Side-chain swaps in an antibody Fv against Pseudomonas PilZ

The surface this Fv covers on PilZ, a type IV pilus assembly protein from Pseudomonas, is a leucine-rich patch of strands beside a loop that runs from hydrophobic residues through glycine and proline to an aspartate. All structures and binding effects here are computed predictions, not measurements.

Target: MFTERRIERHQLPCYLKVFNRYTGQPIGFLGNVDEEGLMLISNLPLLVGPDFELQIKLPDQVINLTAACLWCHEDVTPGHYDSGFQLLHANVEYEHLVCALRDYFSFPMNESA

Starting Fv: VH: QVQLVQSGAEVKKPGSSVKVSCKASGGTSKNDWLSWVRQAPGQGLEWMGWIIPHYGTTNYAQKFQGRVIITADESSNTAYMELNSLKSEDTAVYYCAKTRIILADTPDLPATRVLDIWGQGTMVTVSS VL: DIVLTQTPLSLPVSLGDQASISCRSSQSVVGSRGNTVVHWYLQKPGQSPKLLIYKTSNRFSGVPDRFSGSGSGTDFTLKISRVEAEDLGVYFCSQSDPFNRATFGAGTKLELK

The predicted pose of the binder on its target:
Amino acid sequence: MFTERRIERHQLPCYLKVFNRYTGQPIGFLGNVDEEGLMLISNLPLLVGPDFELQIKLPDQVINLTAACLWCHEDVTPGHYDSGFQLLHANVEYEHLVCALRDYFSFPMNESA
Amino acid sequence: QVQLVQSGAEVKKPGSSVKVSCKASGGTSKNDWLSWVRQAPGQGLEWMGWIIPHYGTTNYAQKFQGRVIITADESSNTAYMELNSLKSEDTAVYYCAKTRIILADTPDLPATRVLDIWGQGTMVTVSS
Amino acid sequence: DIVLTQTPLSLPVSLGDQASISCRSSQSVVGSRGNTVVHWYLQKPGQSPKLLIYKTSNRFSGVPDRFSGSGSGTDFTLKISRVEAEDLGVYFCSQSDPFNRATFGAGTKLELK
Repeated sequence: MFTERRIERHQLPCYLKVFNRYTGQPIGFLGNVDEEGLMLISNLPLLVGPDFELQIKLPDQVINLTAACLWCHEDVTPGHYDSGFQLLHANVEYEHLVCALRDYFSFPMNESA
Repeated sequence: QVQLVQSGAEVKKPGSSVKVSCKASGGTSKNDWLSWVRQAPGQGLEWMGWIIPHYGTTNYAQKFQGRVIITADESSNTAYMELNSLKSEDTAVYYCAKTRIILADTPDLPATRVLDIWGQGTMVTVSS
Repeated sequence: DIVLTQTPLSLPVSLGDQASISCRSSQSVVGSRGNTVVHWYLQKPGQSPKLLIYKTSNRFSGVPDRFSGSGSGTDFTLKISRVEAEDLGVYFCSQSDPFNRATFGAGTKLELK
């Protein structure tokens, strides 16, 4: 779990694309992420209710996860949607991603000065 | 331990509405789902809808779409089911039930959901 | 829509008998893996339903080991090895659809001869 700092969606490196694991269709991009859940950003509304089998592709590994879509609403920018997911199955690769993103953004700039 | 306590029995006229409450006591989670299920006299169980109280998101059975409104007040740990335009065939016991997510043993298998804690039921009688 | 067909609808027994109740789903669960499950509930006279078996074969907390569940695909079975008086009531099988909406079978009434 990210303890006290939420990763801003615009700060995620490489705009990680998220796919439906079985159809192969792109769903959107990873926004916020932590040990309990994730947020996706998409150009189409997502259905609230289904469990999603999701895939995040990294250069050297593929992260598979299952998450329930809890909410979906249109962003202030028309045609853009934010959706929140509860993580149902968290594997170690996902936990490594969350830790890596936390370490990237938690590195203190003031302390290095 | 979670317990679900529902409001008391009601007698209603056709064309009116009923609002049944369901209060959770004990530990609750922001991601808890709550379902409403009814049972007409001598008949089986009929799922009506679910709500995720923390987010207010709902899903209704097609049969009830447009007549049922499920809401929640998180500050009081109480959910509500309102059924409008009542007909005699809506005479039933109405249950609320907490949805428990059962995770798969591996990430390749789907999760599933069960109704693990049920309220005591609320009899709603619709008669002239 | 999923339709669950239970057989028999009424099962007269003597105490100590073995009982077997079937539940057939009209279709396999959506998804490519065929990992369908059913849940069983018991409603004793004048009471709310209570969860008995989840994920086809797992006994819920406090459920005696004389209850067992099995099945796969579209065919599922609940067995009671030695019926006791407290086991009388109506048994419902249940599945969730892809939107996590529950569907129930019509019920099987387990009653004394």

HC and LC mark the binder's heavy and light chains, each numbered sequentially. Every mutant is made from, and compared with, the best design so far, called the parent.

HC p.Ala104Gly is predicted to bind more loosely. The CDR-H3 alanine only grazes target His89, and the mutant has no reliable pose. So faint a contact hardly explains the loss.

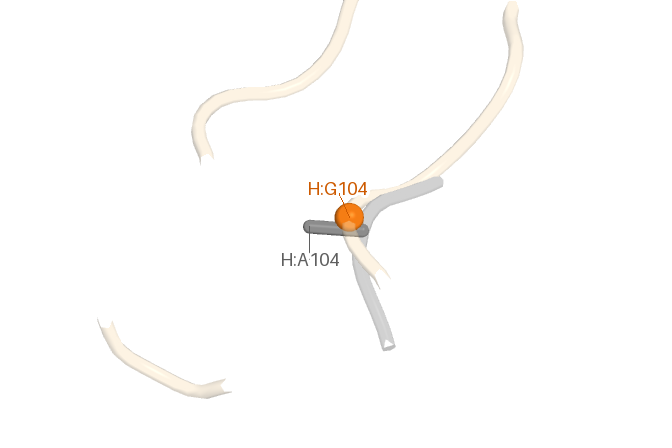
HC p.Ala104Gly overlaid on the parent's pose, with the old side chain gray, the new orange, and no target residue (otherwise blue) near enough to draw. In every panel, a dashed line is a polar contact in that particular model; the text follows the consensus of the predictions, so the two can differ.

HC p.Lys30Trp + p.Tyr55Phe + p.Asn59Ser hinders predicted binding. In the parent, HC Tyr55 rests against target Leu70 and Trp71, while HC Lys30 and Asn59 just brush target Glu36 and Val48, respectively. The mutant cannot be placed with confidence, and no single swap can be blamed.

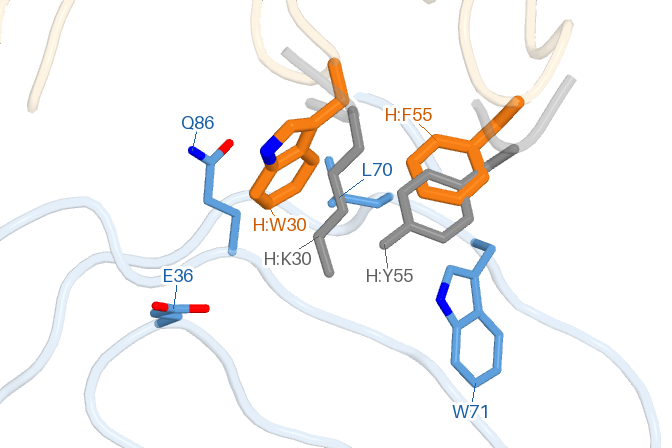
HC p.Tyr55Phe + p.Lys30Trp with target Glu36, Leu70, Trp71 and Gln86.

HC p.Thr106Asp + LC p.Pro98Tyr + LC p.Asn100Gly is likely a setback for affinity. The threonine and proline make only glancing contacts, but LC Asn100 hydrogen-bonds to target Asp51 and the Gly49 backbone. Losing that amide is a plausible cause, though the swaps come together and the new pose is uncertain.

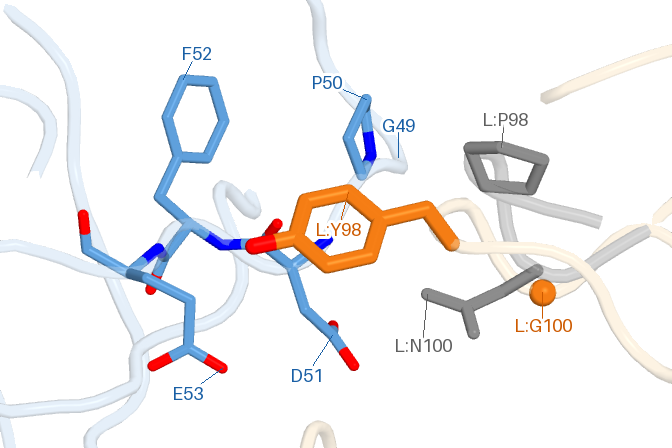
LC p.Pro98Tyr + p.Asn100Gly overlaid on the parent's pose, near target Gly49, Pro50 and Asp51.

With HC p.Asp105Ser + p.Pro110His, binding is likely looser than the parent's. Neither original residue keeps steady contact with the target, yet no dependable pose emerges. Perhaps the pair alters the shape of CDR-H3.

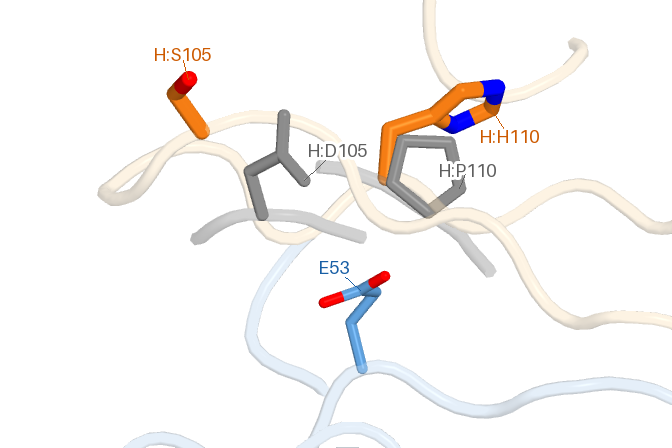
HC p.Pro110His + p.Asp105Ser with target Glu53.

HC p.Ile101Val + p.Asp108Leu gives essentially no change in computed affinity. Valine leans on target Leu88 as isoleucine does, and the new leucine skims target Tyr22 where the aspartate has no lasting contact. The smaller branched side chain seems adequate, but the parent stays.

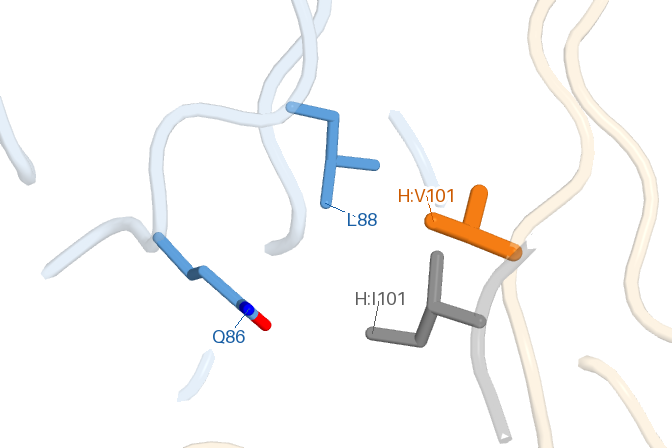
HC p.Ile101Val with target Gln86 and Leu88.

HC p.Asn59Trp is modelled as binding more loosely. The CDR-H2 asparagine sits at the edge of target Val48, and tryptophan leaves no trustworthy pose. An indole may simply be too bulky here.

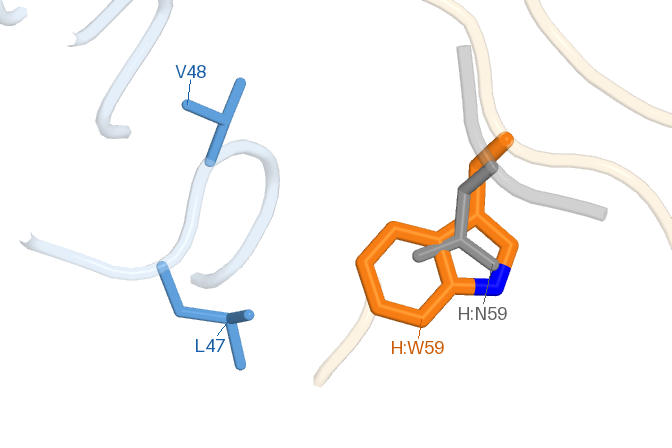
HC p.Asn59Trp with target Leu47 and Val48.

HC p.Trp50Phe + p.Thr106Ser helps predicted binding and becomes the parent. Tryptophan lies against target Gly49, whereas phenylalanine also reaches Val48, and HC Asn59 gains a hydrogen bond to the Val48 backbone. The serine gives up threonine's faint touch on target His89. The smaller ring may let CDR-H2 settle closer, though this pair alone cannot assign the credit.

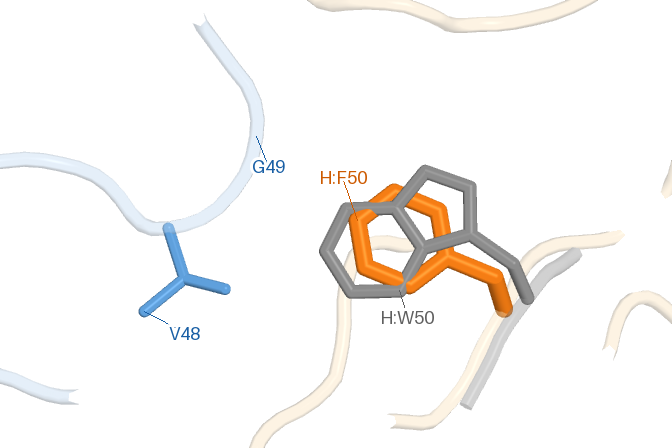
HC p.Trp50Phe with target Val48 and Gly49.

HC p.Tyr55Thr + p.Leu103Val + p.Pro107Thr is likely a major setback for affinity. The tyrosine covers target Leu70 and Trp71, the leucine meets Leu88, and the proline meets His89. Shrinking or adding polarity to all these contacts probably costs too much nonpolar packing, and the mutant has no convincing pose.

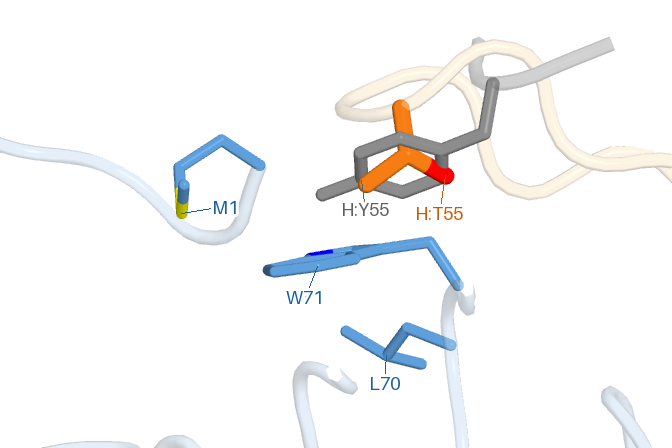
HC p.Tyr55Thr with target Met1, Leu70 and Trp71.

With HC p.Asp108Thr + LC p.Phe99Asp, binding is likely far looser. In this parent, HC Asp108 forms a salt bridge with target Arg21, and LC Phe99 sits against target Leu47 and Pro50. The swaps remove the ion pair and put a charge where an aromatic ring meets nonpolar surface. Either could matter, and the resulting pose is unresolved.

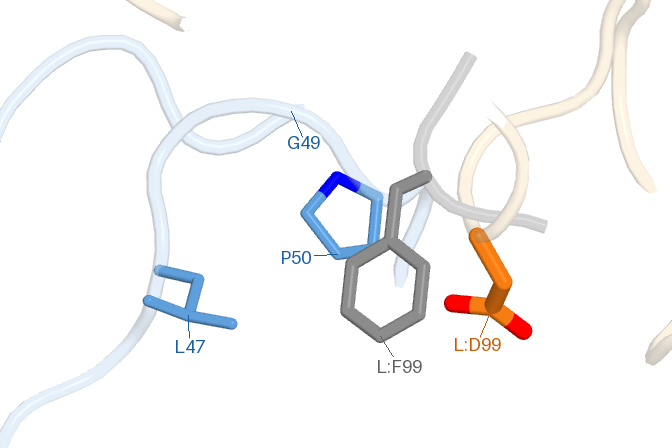
LC p.Phe99Asp overlaid on the parent's pose, near target Leu47, Gly49 and Pro50.

LC p.Pro98Glu gives a gain in computed affinity and is carried forward. Proline lightly touches target Pro50 and Asp51, while glutamate brushes only Pro50. The contacts do not explain the gain; replacing proline might let CDR-L3 adopt a more suitable shape.

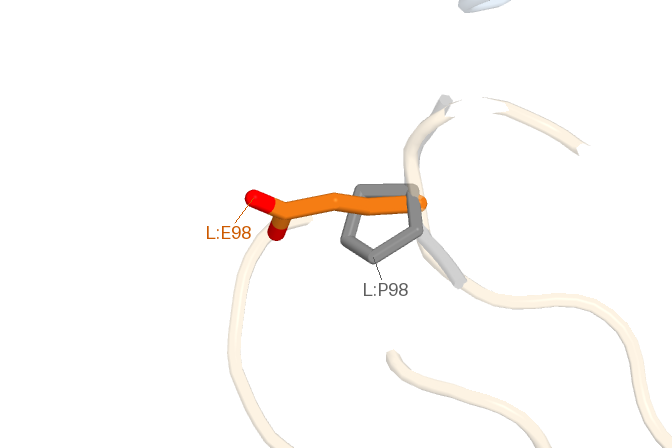
LC p.Pro98Glu, with no target residue near enough to draw.

HC p.Ser106Gly + p.Arg113Asn is predicted to bind much more loosely. The serine has no stable target contact, but the arginine pairs with target Asp51, and short, neutral asparagine cannot reproduce that salt bridge. This is the likelier cause, although no firm pose is found and glycine may contribute.

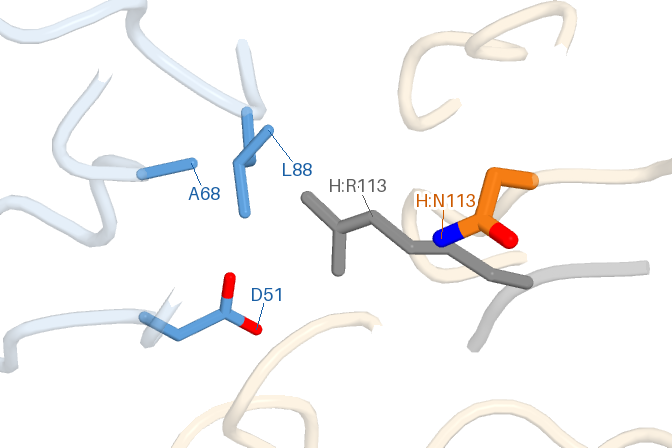
HC p.Arg113Asn with target Asp51, Ala68 and Leu88.

HC p.Phe50Trp, a reversion, strongly hinders predicted binding. The ring keeps target Gly49 but loses Val48. The HC Asn59 hydrogen bond to the Val48 backbone also goes, as does HC Asn31 packing against target Leu70. This isolates position 50 and suggests that phenylalanine helps partly by letting its neighbours reach the target.

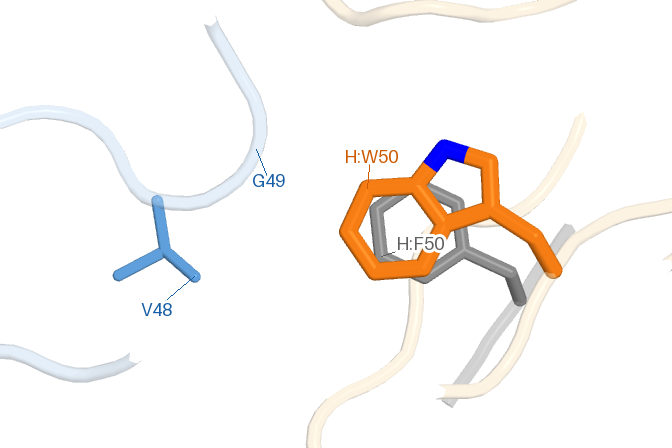
HC p.Phe50Trp with target Val48 and Gly49.

HC p.Ala104Gly, on the current parent, is likely a wash for affinity. Alanine now has no persistent contact, and glycine just reaches target His89. The swap is not kept, but its earlier predicted penalty is gone, so its effect appears to depend on the surrounding sequence.

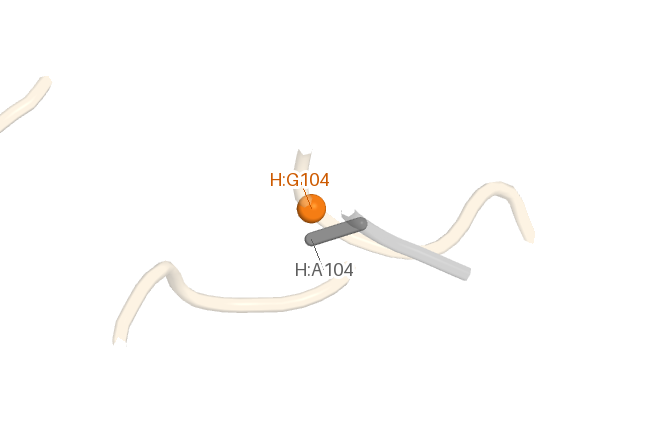
HC p.Ala104Gly, with no target residue near enough to draw.

With HC p.Leu103Gly + p.Arg113Gln, binding is likely far looser. Glycine has no side chain to lay on target Leu88, and glutamine has no charge to offer target Asp51. The mutant gives no credible pose, and the two losses cannot be separated.

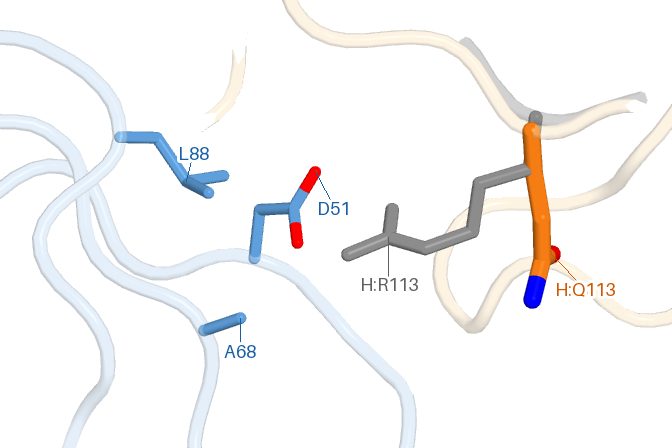
HC p.Arg113Gln overlaid on the parent's pose, near target Asp51, Ala68 and Leu88.

LC p.Asn100Gln gives a large loss in computed affinity. Asparagine hydrogen-bonds to the target Gly49 backbone, whereas glutamine merely grazes Gly49, Pro50 and Asp51. HC Phe50 also loses its packing on Gly49. The amide is the same, so the extra methylene probably puts it out of register.

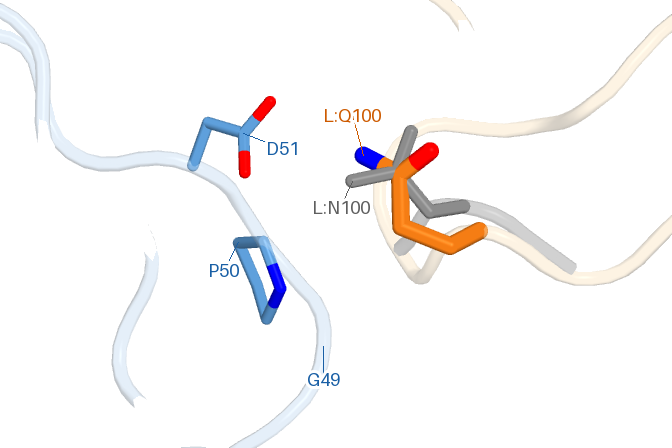
LC p.Asn100Gln with target Gly49, Pro50 and Asp51.

HC p.Thr57Ser + p.Ala104Gly + p.Pro107Val is predicted to bind more tightly and becomes the parent. Serine keeps threonine's contact with target Val48 and its hydrogen bond to the Leu70 backbone, but loses Trp71. The glycine backbone now hydrogen-bonds to target His89. Proline packs only against His89, while valine nestles among target Asn64, Leu65, His89 and Ala90 and makes a backbone hydrogen bond to Arg21. A freer CDR-H3 tip may fit this surface better, but no swap can take sole credit.

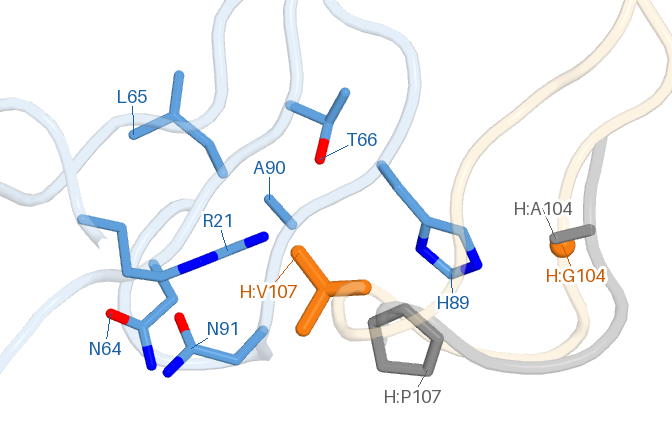
HC p.Pro107Val + p.Ala104Gly with target Arg21, Asn64, Leu65, His89 and Ala90.

HC p.Ile52Lys badly hinders predicted binding. Isoleucine presses against target Leu70, and the lysine mutant has no well-defined pose. Burying a charge against that leucine is probably costly.

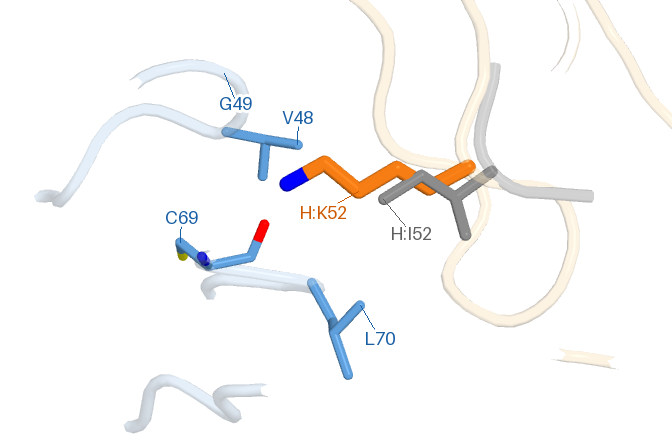
HC p.Ile52Lys overlaid on the parent's pose, near target Val48, Gly49 and Leu70.

The best design overall carries HC p.Trp50Phe + p.Thr57Ser + p.Ala104Gly + p.Thr106Ser + p.Pro107Val, together with LC p.Pro98Glu. It is predicted to bind far better than the starting Fv, with a confidently modelled interface.

Final Fv: VH: QVQLVQSGAEVKKPGSSVKVSCKASGGTSKNDWLSWVRQAPGQGLEWMGFIIPHYGSTNYAQKFQGRVIITADESSNTAYMELNSLKSEDTAVYYCAKTRIILGDSVDLPATRVLDIWGQGTMVTVSS VL: DIVLTQTPLSLPVSLGDQASISCRSSQSVVGSRGNTVVHWYLQKPGQSPKLLIYKTSNRFSGVPDRFSGSGSGTDFTLKISRVEAEDLGVYFCSQSDEFNRATFGAGTKLELK

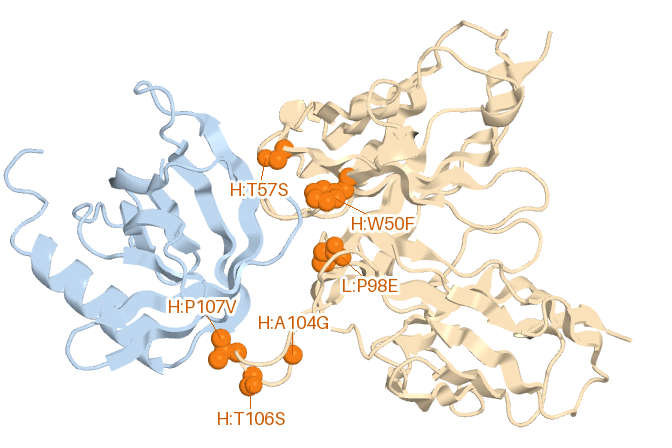
The final complex, with the target pale blue, the binder pale orange and side chains that differ from the start as orange spheres.

So what does this target want? Along its Leu47 to Asp51 loop, the predictions favor a close fit: phenylalanine at HC 50, the short amides of HC Asn59 and LC Asn100 for backbone hydrogen bonds, an aromatic ring at LC 99, and HC Arg113 opposite the aspartate. They also favor glutamate over proline at LC 98, for unclear reasons.

On the strands, they favor hydrophobic cover, with HC Ile52 and Tyr55 over target Leu70, a small hydroxyl residue at HC 57 for its backbone, and HC Ile101 and Leu103 against target Leu88. Near target His89, they favor HC Gly104 and Val107 in combination with HC Ser57. The evidence for HC 55, 57, 101, 103, 107 and 113 and LC 99 comes only from combined swaps.

The predictions argue against tryptophan at HC 50 or 59, a longer amide at LC 100, charges against the nonpolar patches, and giving up the salt bridge to target Asp51.